An antibody Fv against an M48 family metallopeptidase

The starting design was an antibody Fv seated across a helix and neighbouring strands of its target, an M48 family metallopeptidase from Atopobiaceae. All structures and binding outcomes here were predicted, and none was measured.

Target: MAGSSRCPGAPPPDEVYRAEVARRLPEVAARMERAVGARASGWQLRAMSTRWGSCTPGTGRIRINVRLAAYPPACLDYVVAHELTHLLEPGHGERFHVLLARAYPDERAIRALLRRPPHDVAATDSFPAGNTHETAAG

Starting design: VH: QVQLQESGGGLVNLGGSMTLSCVASGFSLKLYPMSWVRQTPEKTLELVAAIETARDEIYYPDTLKGRVTISRDNAKKTLYLQMSSLNFEDTALYYCAREDDDPDGLAYWGQGTTVTVSS VL: DIELTQSPPSLPVSLGDQVSISCRSSQSLVDSDGDTYLHWYLQKPGQSPKLVIYKASNRASGVPDRFSGSGSGTDFTLKISRVAAEDLGLYFCSQSVQPPITFGSGTKLEIK

The two are predicted to dock like this:
């Protein structure tokens, strides 16, 4: 008997998500840095329970939640752009959204996906670029 | 499970060079931030070098830039620290450590390897 | 670099005492995710540092509940409610909110 038999549908270990985000992030970060017009001082991959990402004030180090690997690829793009925009604007007012729109003009669909459990959204394919504040709602 | 084992320390001459190694087991070396931290004879702890994931960003203290290099060989599961132009203040116990996110911080440390700089 | 000022540098105790160790940061250790990236390590004689408290107040696995961490922003305290022999050694606070990781200067907990 497989002692700890994996239930069908059990989520992968965070190590699997970490490997996938690590594979994707160099290209996504470079593209979004150009689109937003800001450069992070460094990147960390984290298994985060309450946030999709964060940006350290003063240094510009960005943390990205590895569990974004369970979501459609555009979700990682969005969260990276969102956190990079905080290098230019710490708040979420009008200026933040103007700056974010450089990289991600319509976050509405992505924001909706990020509010849902990952198994509910894994079957959805591509969406157009979108918007949201979901990095705080995590 | 997670284990870190440093080696390569010893006695070195003033102005010399050395390479320390840290063999990692129980995890994928490239997926975690890794650091070299040294403990001076006065027992203070100082970061010597760190390497991040994904984009391999490297951090050195300003006082060590130009004479230290951190690198890793994921196939050999080994983290390296190269130091040159060694001076007396480099005498220390050198630890390899892994930064984690649950628990957060430097959750795994090796046993250390001692470097002694002599004239 | 973020400076951490740790006090006292030495703390002589009797077993069973309640003790407190202070760590003050030159700037806030709260990141935009709302977490506080202040950690406490114990280094027992002849051993490597071991994580005791992470993110200000969370006990690492296997750490007895006589250890507690508190504080926010820039002022932090590690408290041990009844010091046992296995608690003796060198305590460090450390921050990981931004590179480079930095450490307090240490507090030696030792028998009077």
């Amino acid at each position: 008997m497989a002692g700890s038999s994996r239930c069908p549908g059990a989520p992968p270990p965070d190590e699997v998500y970490r490997a996938e985000v690590a594979r994707r992030l160099p290209e996504v970060a470079a593209r979004m840095e150009r689109a937003v017009g800001a450069r992070a001082s460094g990147w960390q991959l984290r298994a985060m329970s309450t946030r999709w990402g964060s940006c350290t004030p003063g240094t510009g180090r960005i943390r990205i939640n590895v569990r974004l690997a369970a979501y459609p690829p555009a979700c990682l793009d969005y969260v990276v752009a969102h956190e990079l925009t905080h290098l230019l604007e710490p708040g979420h007012g009008e200026r933040f959204h103007v700056l974010l729109a450089r990289a991600y003009p319509d976050e509405r669909a992505i924001r909706a996906l990020l509010r849902r459990p990952p198994h509910d959204v894994a079957a959805t394919d591509s969406f157009p670029a979108g918007n949201t504040h979901e990095t705080a709602a995590g | 499970q997670v284990q870190l084992q440093e080696s390569g320390g010893g006695l070195v001459n003033l102005g010399g060079s050395m390479t320390l190694s840290c063999v990692a087991s129980g995890f994928s070396l490239k997926l975690y931030p890794m650091s070299w931290v040294r403990q001076t004879p006065e027992k203070t702890l100082e970061l010597v070098a760190a390497i991040e994931t994904a984009r391999d960003e490297i951090y050195y203290p300003d006082t060590l830039k130009g004479r230290v290099t951190i690198s890793r060989d994921n196939a050999k599961k080994t983290l390296y620290l190269q130091m040159s132009s060694l001076n007396f203040e480099d005498t220390a116990l050198y630890y390899c450590a892994r930064e984690d996110d649950d628990p957060d911080g430097l959750a795994y440390w090796g046993q250390g390897t001692t470097v002694t700089v002599s004239s | 670099d973020i400076e951490l000022t740790q006090s006292p540098p030495s703390l002589p105790v009797s077993l069973g005492d309640q003790v407190s160790i202070s760590c003050r940061s030159s700037q806030s250790l709260v990141d935009s995710d709302g977490d506080t990236y202040l950690h406490w390590y114990l280094q027992k004689p002849g051993q490597s540092p071991k994580l005791v408290i992470y993110k200000a107040s969370n006990r690492a696995s296997g750490v007895p509940d006589r250890f507690s961490g508190s504080g926010s922003g820039t002022d932090f305290t590690l408290k041990i409610s009844r010091v046992a022999a296995e608690d003796l050694g060198l305590y460090f606070c450390s921050q990981s909110v931004q590179p480079p990781i930095t450490f307090g200067s240490g507090t030696k907990l030792e028998i009077k």

Binder residues carry H: or L: for the heavy or light chain and are numbered sequentially along each; target residues have no prefix. H:L31 and H:Y32 lay on the helix at E15 and R18, and CDR-H2 reached L25, P26 and W43. The acidic CDR-H3 faced R18 and R46, while the light chain covered R51, S54 to T56, R61 and R63. Each step began from the best design so far, the working design.

Step 1. H:E52R/H:Y59H/L:Q98H changed a glutamate that grazed R61, a tyrosine that brushed S41 and G42, and a glutamine resting on T59. Judged against the starting design, predicted binding diminished. L:H98 still lay on T59, but H:H59 made no steady contact and H:R52 sat near R61, where repulsion between the arginines may have contributed.

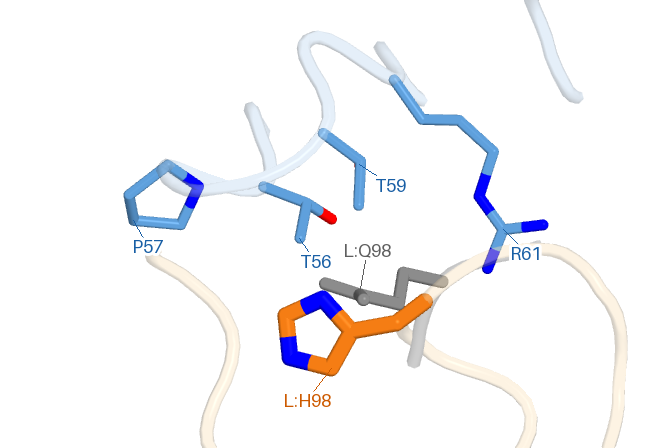
L:Q98H with T56, P57, T59 and R61, showing the old side chain in gray, the new in orange and target residues in blue. The close-ups each come from a single predicted structure, whose polar contacts are dashed; some don't hold up in repeat predictions, and the text doesn't count them.

Step 2. Before H:R55V/H:D104Y/L:S32I, the arginine lay across P26, A29 and W43 and paired with E33, the aspartate paired with R46, and the serine hydrogen-bonded to the C55 backbone. The edits were expected to lower affinity. The pose shifted, and although L:I32 reached P57, H86 and P90, H:V55 kept only W43 and H:Y104 hardly met R46. Valine was perhaps too short to cover the helix.

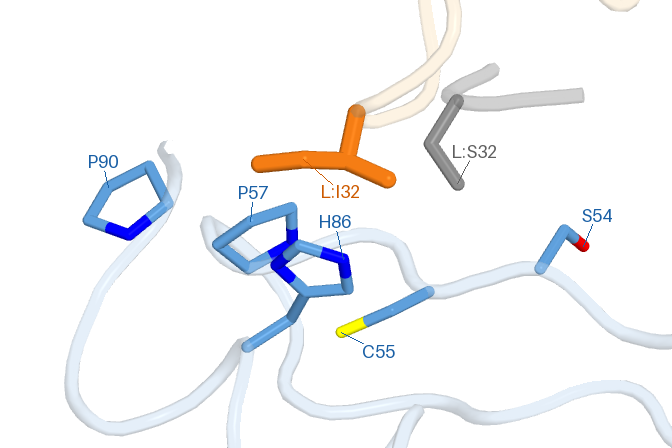
L:S32I with C55, P57, H86 and P90.

Step 3. L:S32N/L:D33H altered the serine bonded to the C55 backbone and an aspartate lying against M48, R51 and S54. The prediction was improved binding, and this became the working design. L:N32 packed against C55 and paired with it backbone to backbone, while L:H33 hydrogen-bonded to R51 and the G53 backbone. These polar groups probably suited the exposed strand edge, though neither edit was tested alone.

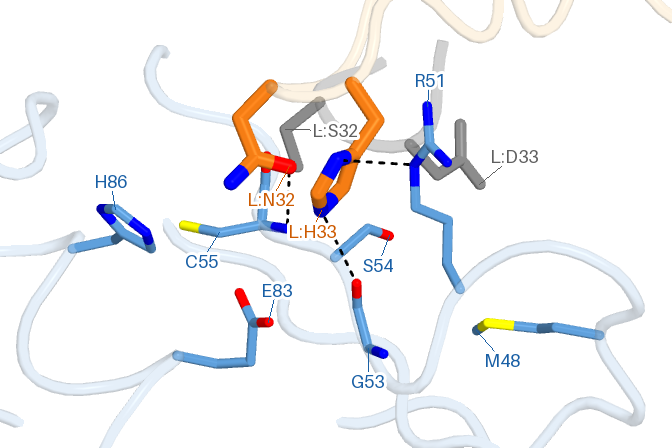
L:S32N/L:D33H with R51, G53, S54 and C55.

Step 4. In H:E52P/H:E57Q/H:D101G/H:D104S, both glutamates had only skimmed the target, whereas H:D101 had paired with R18 and hydrogen-bonded to R46 and A47, and H:D104 had paired with R46. Against the working design, modelled binding fell sharply. H:S104 grazed R46, and the other new residues made no lasting contact. Losing the H:D101 network was a plausible main cost.

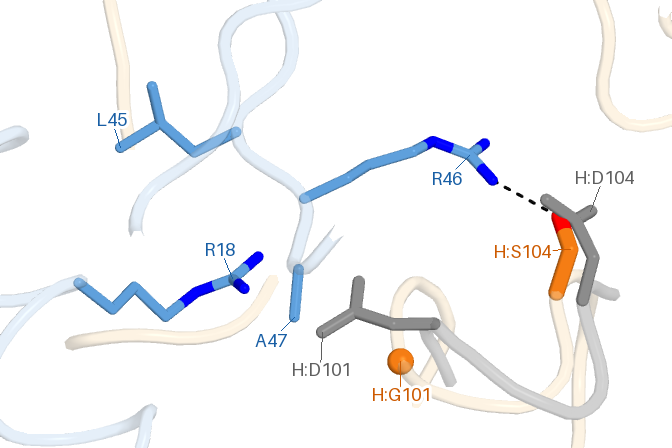
H:D101G/H:D104S with R18, L45, R46 and A47.

Step 5. H:R55V/H:D104L/L:N32S replaced the salt-bridge partners of E33 and R46 and restored serine opposite C55. Affinity was expected to drop. L:S32 kept the bonds to C55 and H:L104 leaned on R46, but H:V55 lost touch with the target and H:D101 lost its bond to A47. The heavy-chain losses seemed the likelier cause.

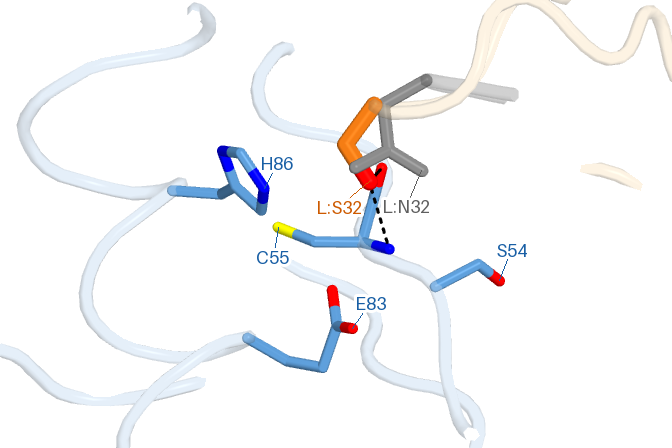
L:N32S with S54, C55, E83 and H86.

Step 6. H:D101I/L:D31W put hydrophobic residues in place of the aspartate linking R18, R46 and A47 and the one hydrogen-bonded to S54. The model returned impaired binding. In a shifted pose, H:I101 lay against D14, R18 and V66, and L:W31 against M48, S54 and R63. The new packing apparently could not replace polar bonds that had helped position the loops.

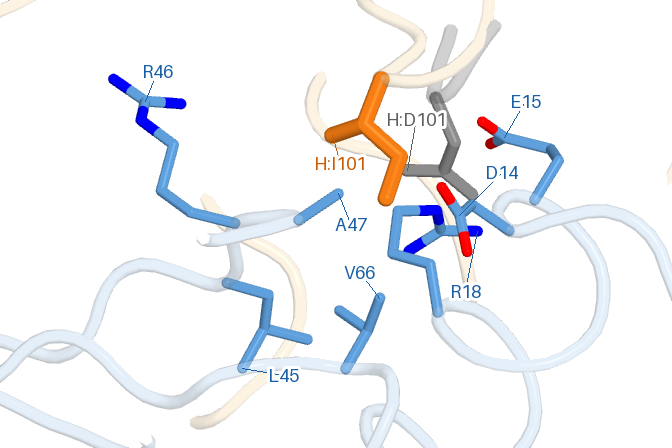
H:D101I with D14, R18, R46 and V66, the old binder laid onto the new pose.

Step 7. H:S28T/H:R55F/H:E99D changed a serine whose backbone bonded to E15, the arginine that touched W43 and E33 but sat near R39, and a glutamate just reaching Q44 and R46. Compared with the working design, predicted binding was about the same, and the edits were not kept. H:T28 hydrogen-bonded to E15, H:F55 covered L25, P26 and W43, and H:D99 paired with R46. These gains may have been offset by losing the E33 salt bridge and the contact between H:A54 and W43.

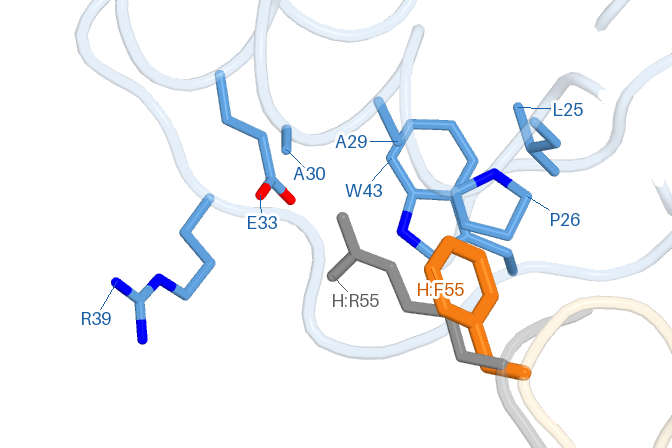
H:R55F with L25, P26, E33, R39 and W43.

Step 8. H:S28T/H:A54P/H:E99D/L:P99Q repeated the edits near E15 and R46, and also changed an alanine against W43 and a proline against R61. The set was expected to weaken affinity. H:T28 and H:D99 again engaged E15 and R46, H:P54 met A22, L25 and L45, and L:Q99 only brushed R61. H:D101 lost its bond to A47. A rigid proline in CDR-H2 might have disturbed the heavy chain's seating.

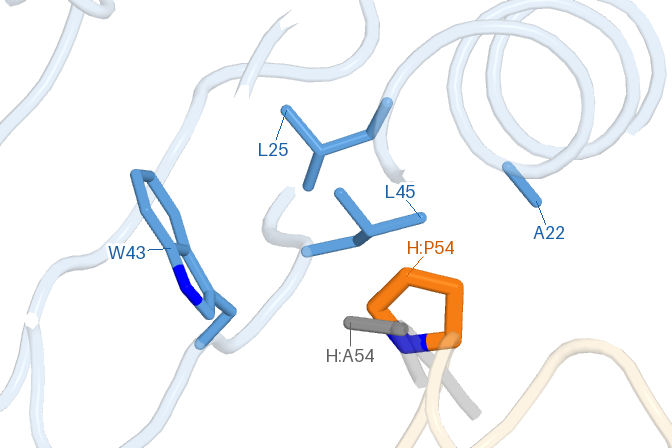
H:A54P with A22, L25, W43 and L45.

Step 9. H:L31F/H:E99T/L:Y37G/L:P99D replaced the leucine on E15, R18 and A19, the glutamate near Q44, a tyrosine packed and hydrogen-bonded against R63, and the proline on R61. The computed result was greatly impaired binding. H:F31 moved toward A22 and L:D99 paired with R61, but H:T99 and L:G37 held nothing steadily, and H:Y32 lost its bond to E15. Taking the tyrosine ring away from R63 was probably costly.

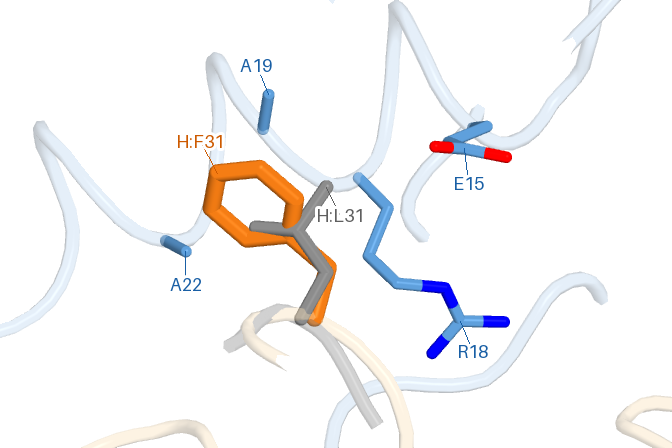
H:L31F with E15, R18, A19 and A22.

Step 10. H:D101R/L:V30T/L:D31V/L:Y37V changed the aspartate paired with R18, a valine grazing T56, and the hydrogen-bond partners of S54 and R63. Relative to the working design, predicted binding was much diminished. No reliable pose emerged, so contacts could not explain the result, although an arginine between R18 and R46 would likely be repelled.

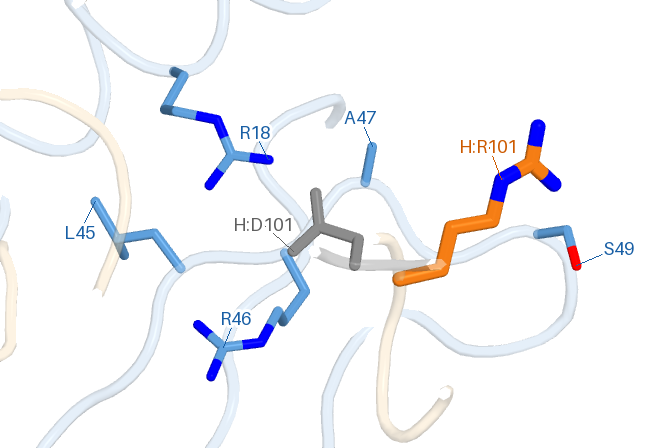
H:D101R with R18, R46, A47 and S49.

Step 11. H:L31D/H:R55N/H:D101H/L:N32F altered the leucine on the helix, the arginine on W43, the aspartate at R18 and the asparagine on C55. The edits were expected to lower affinity greatly. Again the binder could not be placed with confidence. On chemistry alone, putting an acid beside E15 and removing one from R18 both looked unfavorable.

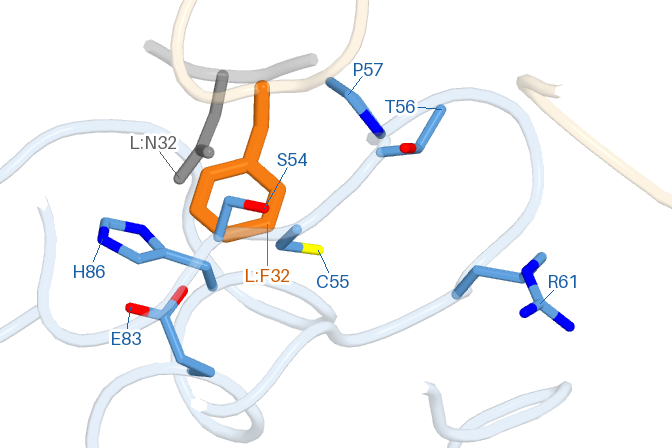
L:N32F with S54, C55, P57 and H86, the variant laid onto the earlier design's pose.

Step 12. H:S28T/H:R55F/H:D102E/L:P99Q revisited the serine at E15, the arginine at E33 and W43 and the proline at R61, and changed an aspartate with no regular partner. The model gave improved binding, and all these edits were carried forward. H:T28 added a side-chain bond to E15, H:F55 covered L25, P26 and W43, and H:E99 now bonded to Q44. H:E102 and L:Q99 scarcely reached the target. The ring plausibly suited that nonpolar patch, but H:S28T/H:R55F had also appeared in step 7 without net gain, so the accompanying edits seemed to matter.

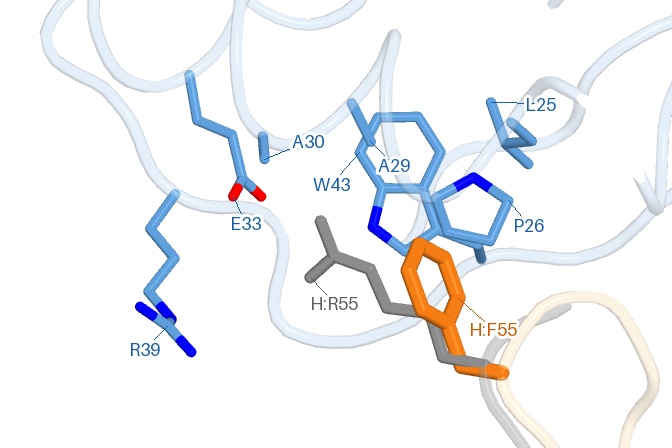
H:R55F with L25, P26, A29 and W43.

Step 13. H:P33A/H:P103T/H:D104A replaced two prolines without steady target contacts and the aspartate paired with R46. Judged against the working design, predicted binding improved, and the edits were kept. H:A33 and H:T103 stayed off the target and H:A104 only skimmed R46, while L:Y37 gained a hydrogen bond to R46 and the H:L31 backbone one to R18. The edited residues' contacts did not explain the gain; removing prolines may have let the loops settle.

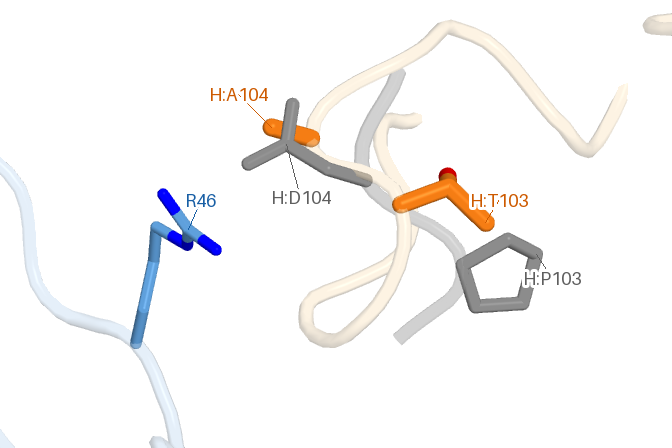
H:P103T/H:D104A with R46.

Step 14. H:A54G/L:N32R/L:Y37H changed an alanine loosely touching the helix, the asparagine on C55 and the tyrosine spanning R46 and R63. Affinity was expected to fall. L:R32 kept C55 and gained a salt bridge to E83 and a hydrogen bond to H86, while H:G54 remained marginal. L:H37 still lay on R63, but both this position and the H:D101 backbone lost their bonds to R46, which may have outweighed the gains.

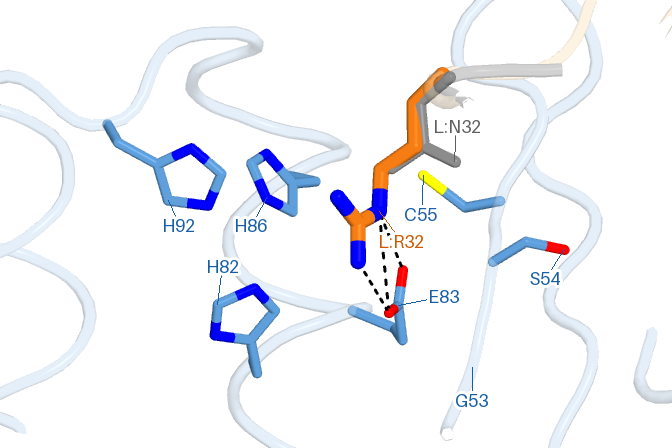
L:N32R with C55, E83 and H86.

The best design came from step 13 and combined the edits of steps 3, 12 and 13. It was predicted to bind far better than the start, with a confidently modelled interface.

Final design: VH: QVQLQESGGGLVNLGGSMTLSCVASGFTLKLYAMSWVRQTPEKTLELVAAIETAFDEIYYPDTLKGRVTISRDNAKKTLYLQMSSLNFEDTALYYCAREDDETAGLAYWGQGTTVTVSS VL: DIELTQSPPSLPVSLGDQVSISCRSSQSLVDNHGDTYLHWYLQKPGQSPKLVIYKASNRASGVPDRFSGSGSGTDFTLKISRVAAEDLGLYFCSQSVQQPITFGSGTKLEIK

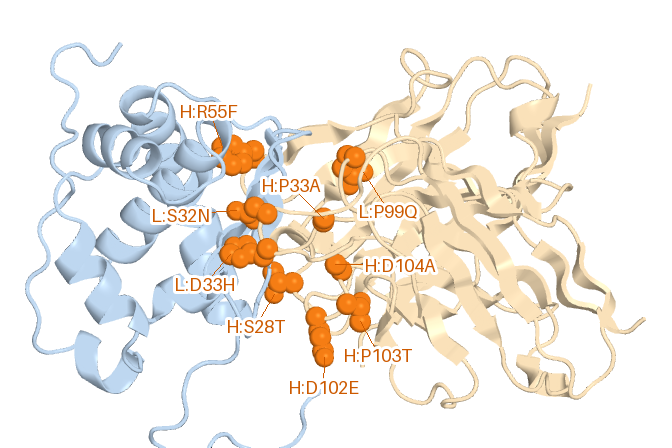
The final complex, with the target pale blue, the binder pale orange and side chains that differ from the start as orange spheres.

The predictions favored an aspartate at H:101, tying R18 to R46 and A47, and a tyrosine at L:37, with a ring to lie on R63 and a hydroxyl to reach R46. Every replacement of either fared worse, though always alongside other edits. Along R51 to C55 they favored hydrogen-bonding side chains, namely L:D31, L:N32 and L:H33. On the helix they favored H:L31 for packing, flanked by the hydroxyls of H:T28 and H:Y32 at E15. Position H:55 did best with a side chain large enough to cover the patch around W43, such as phenylalanine, and the salt bridges from H:R55 and H:D104 were dispensable.

The same grouped evidence argued against positive charge at H:52 or H:101, facing the target's arginines, and against short side chains at H:55, proline or glycine at H:54, and bulky residues at L:32. Extra contacts brought no predicted benefit in designs that loosened the network around H:D101.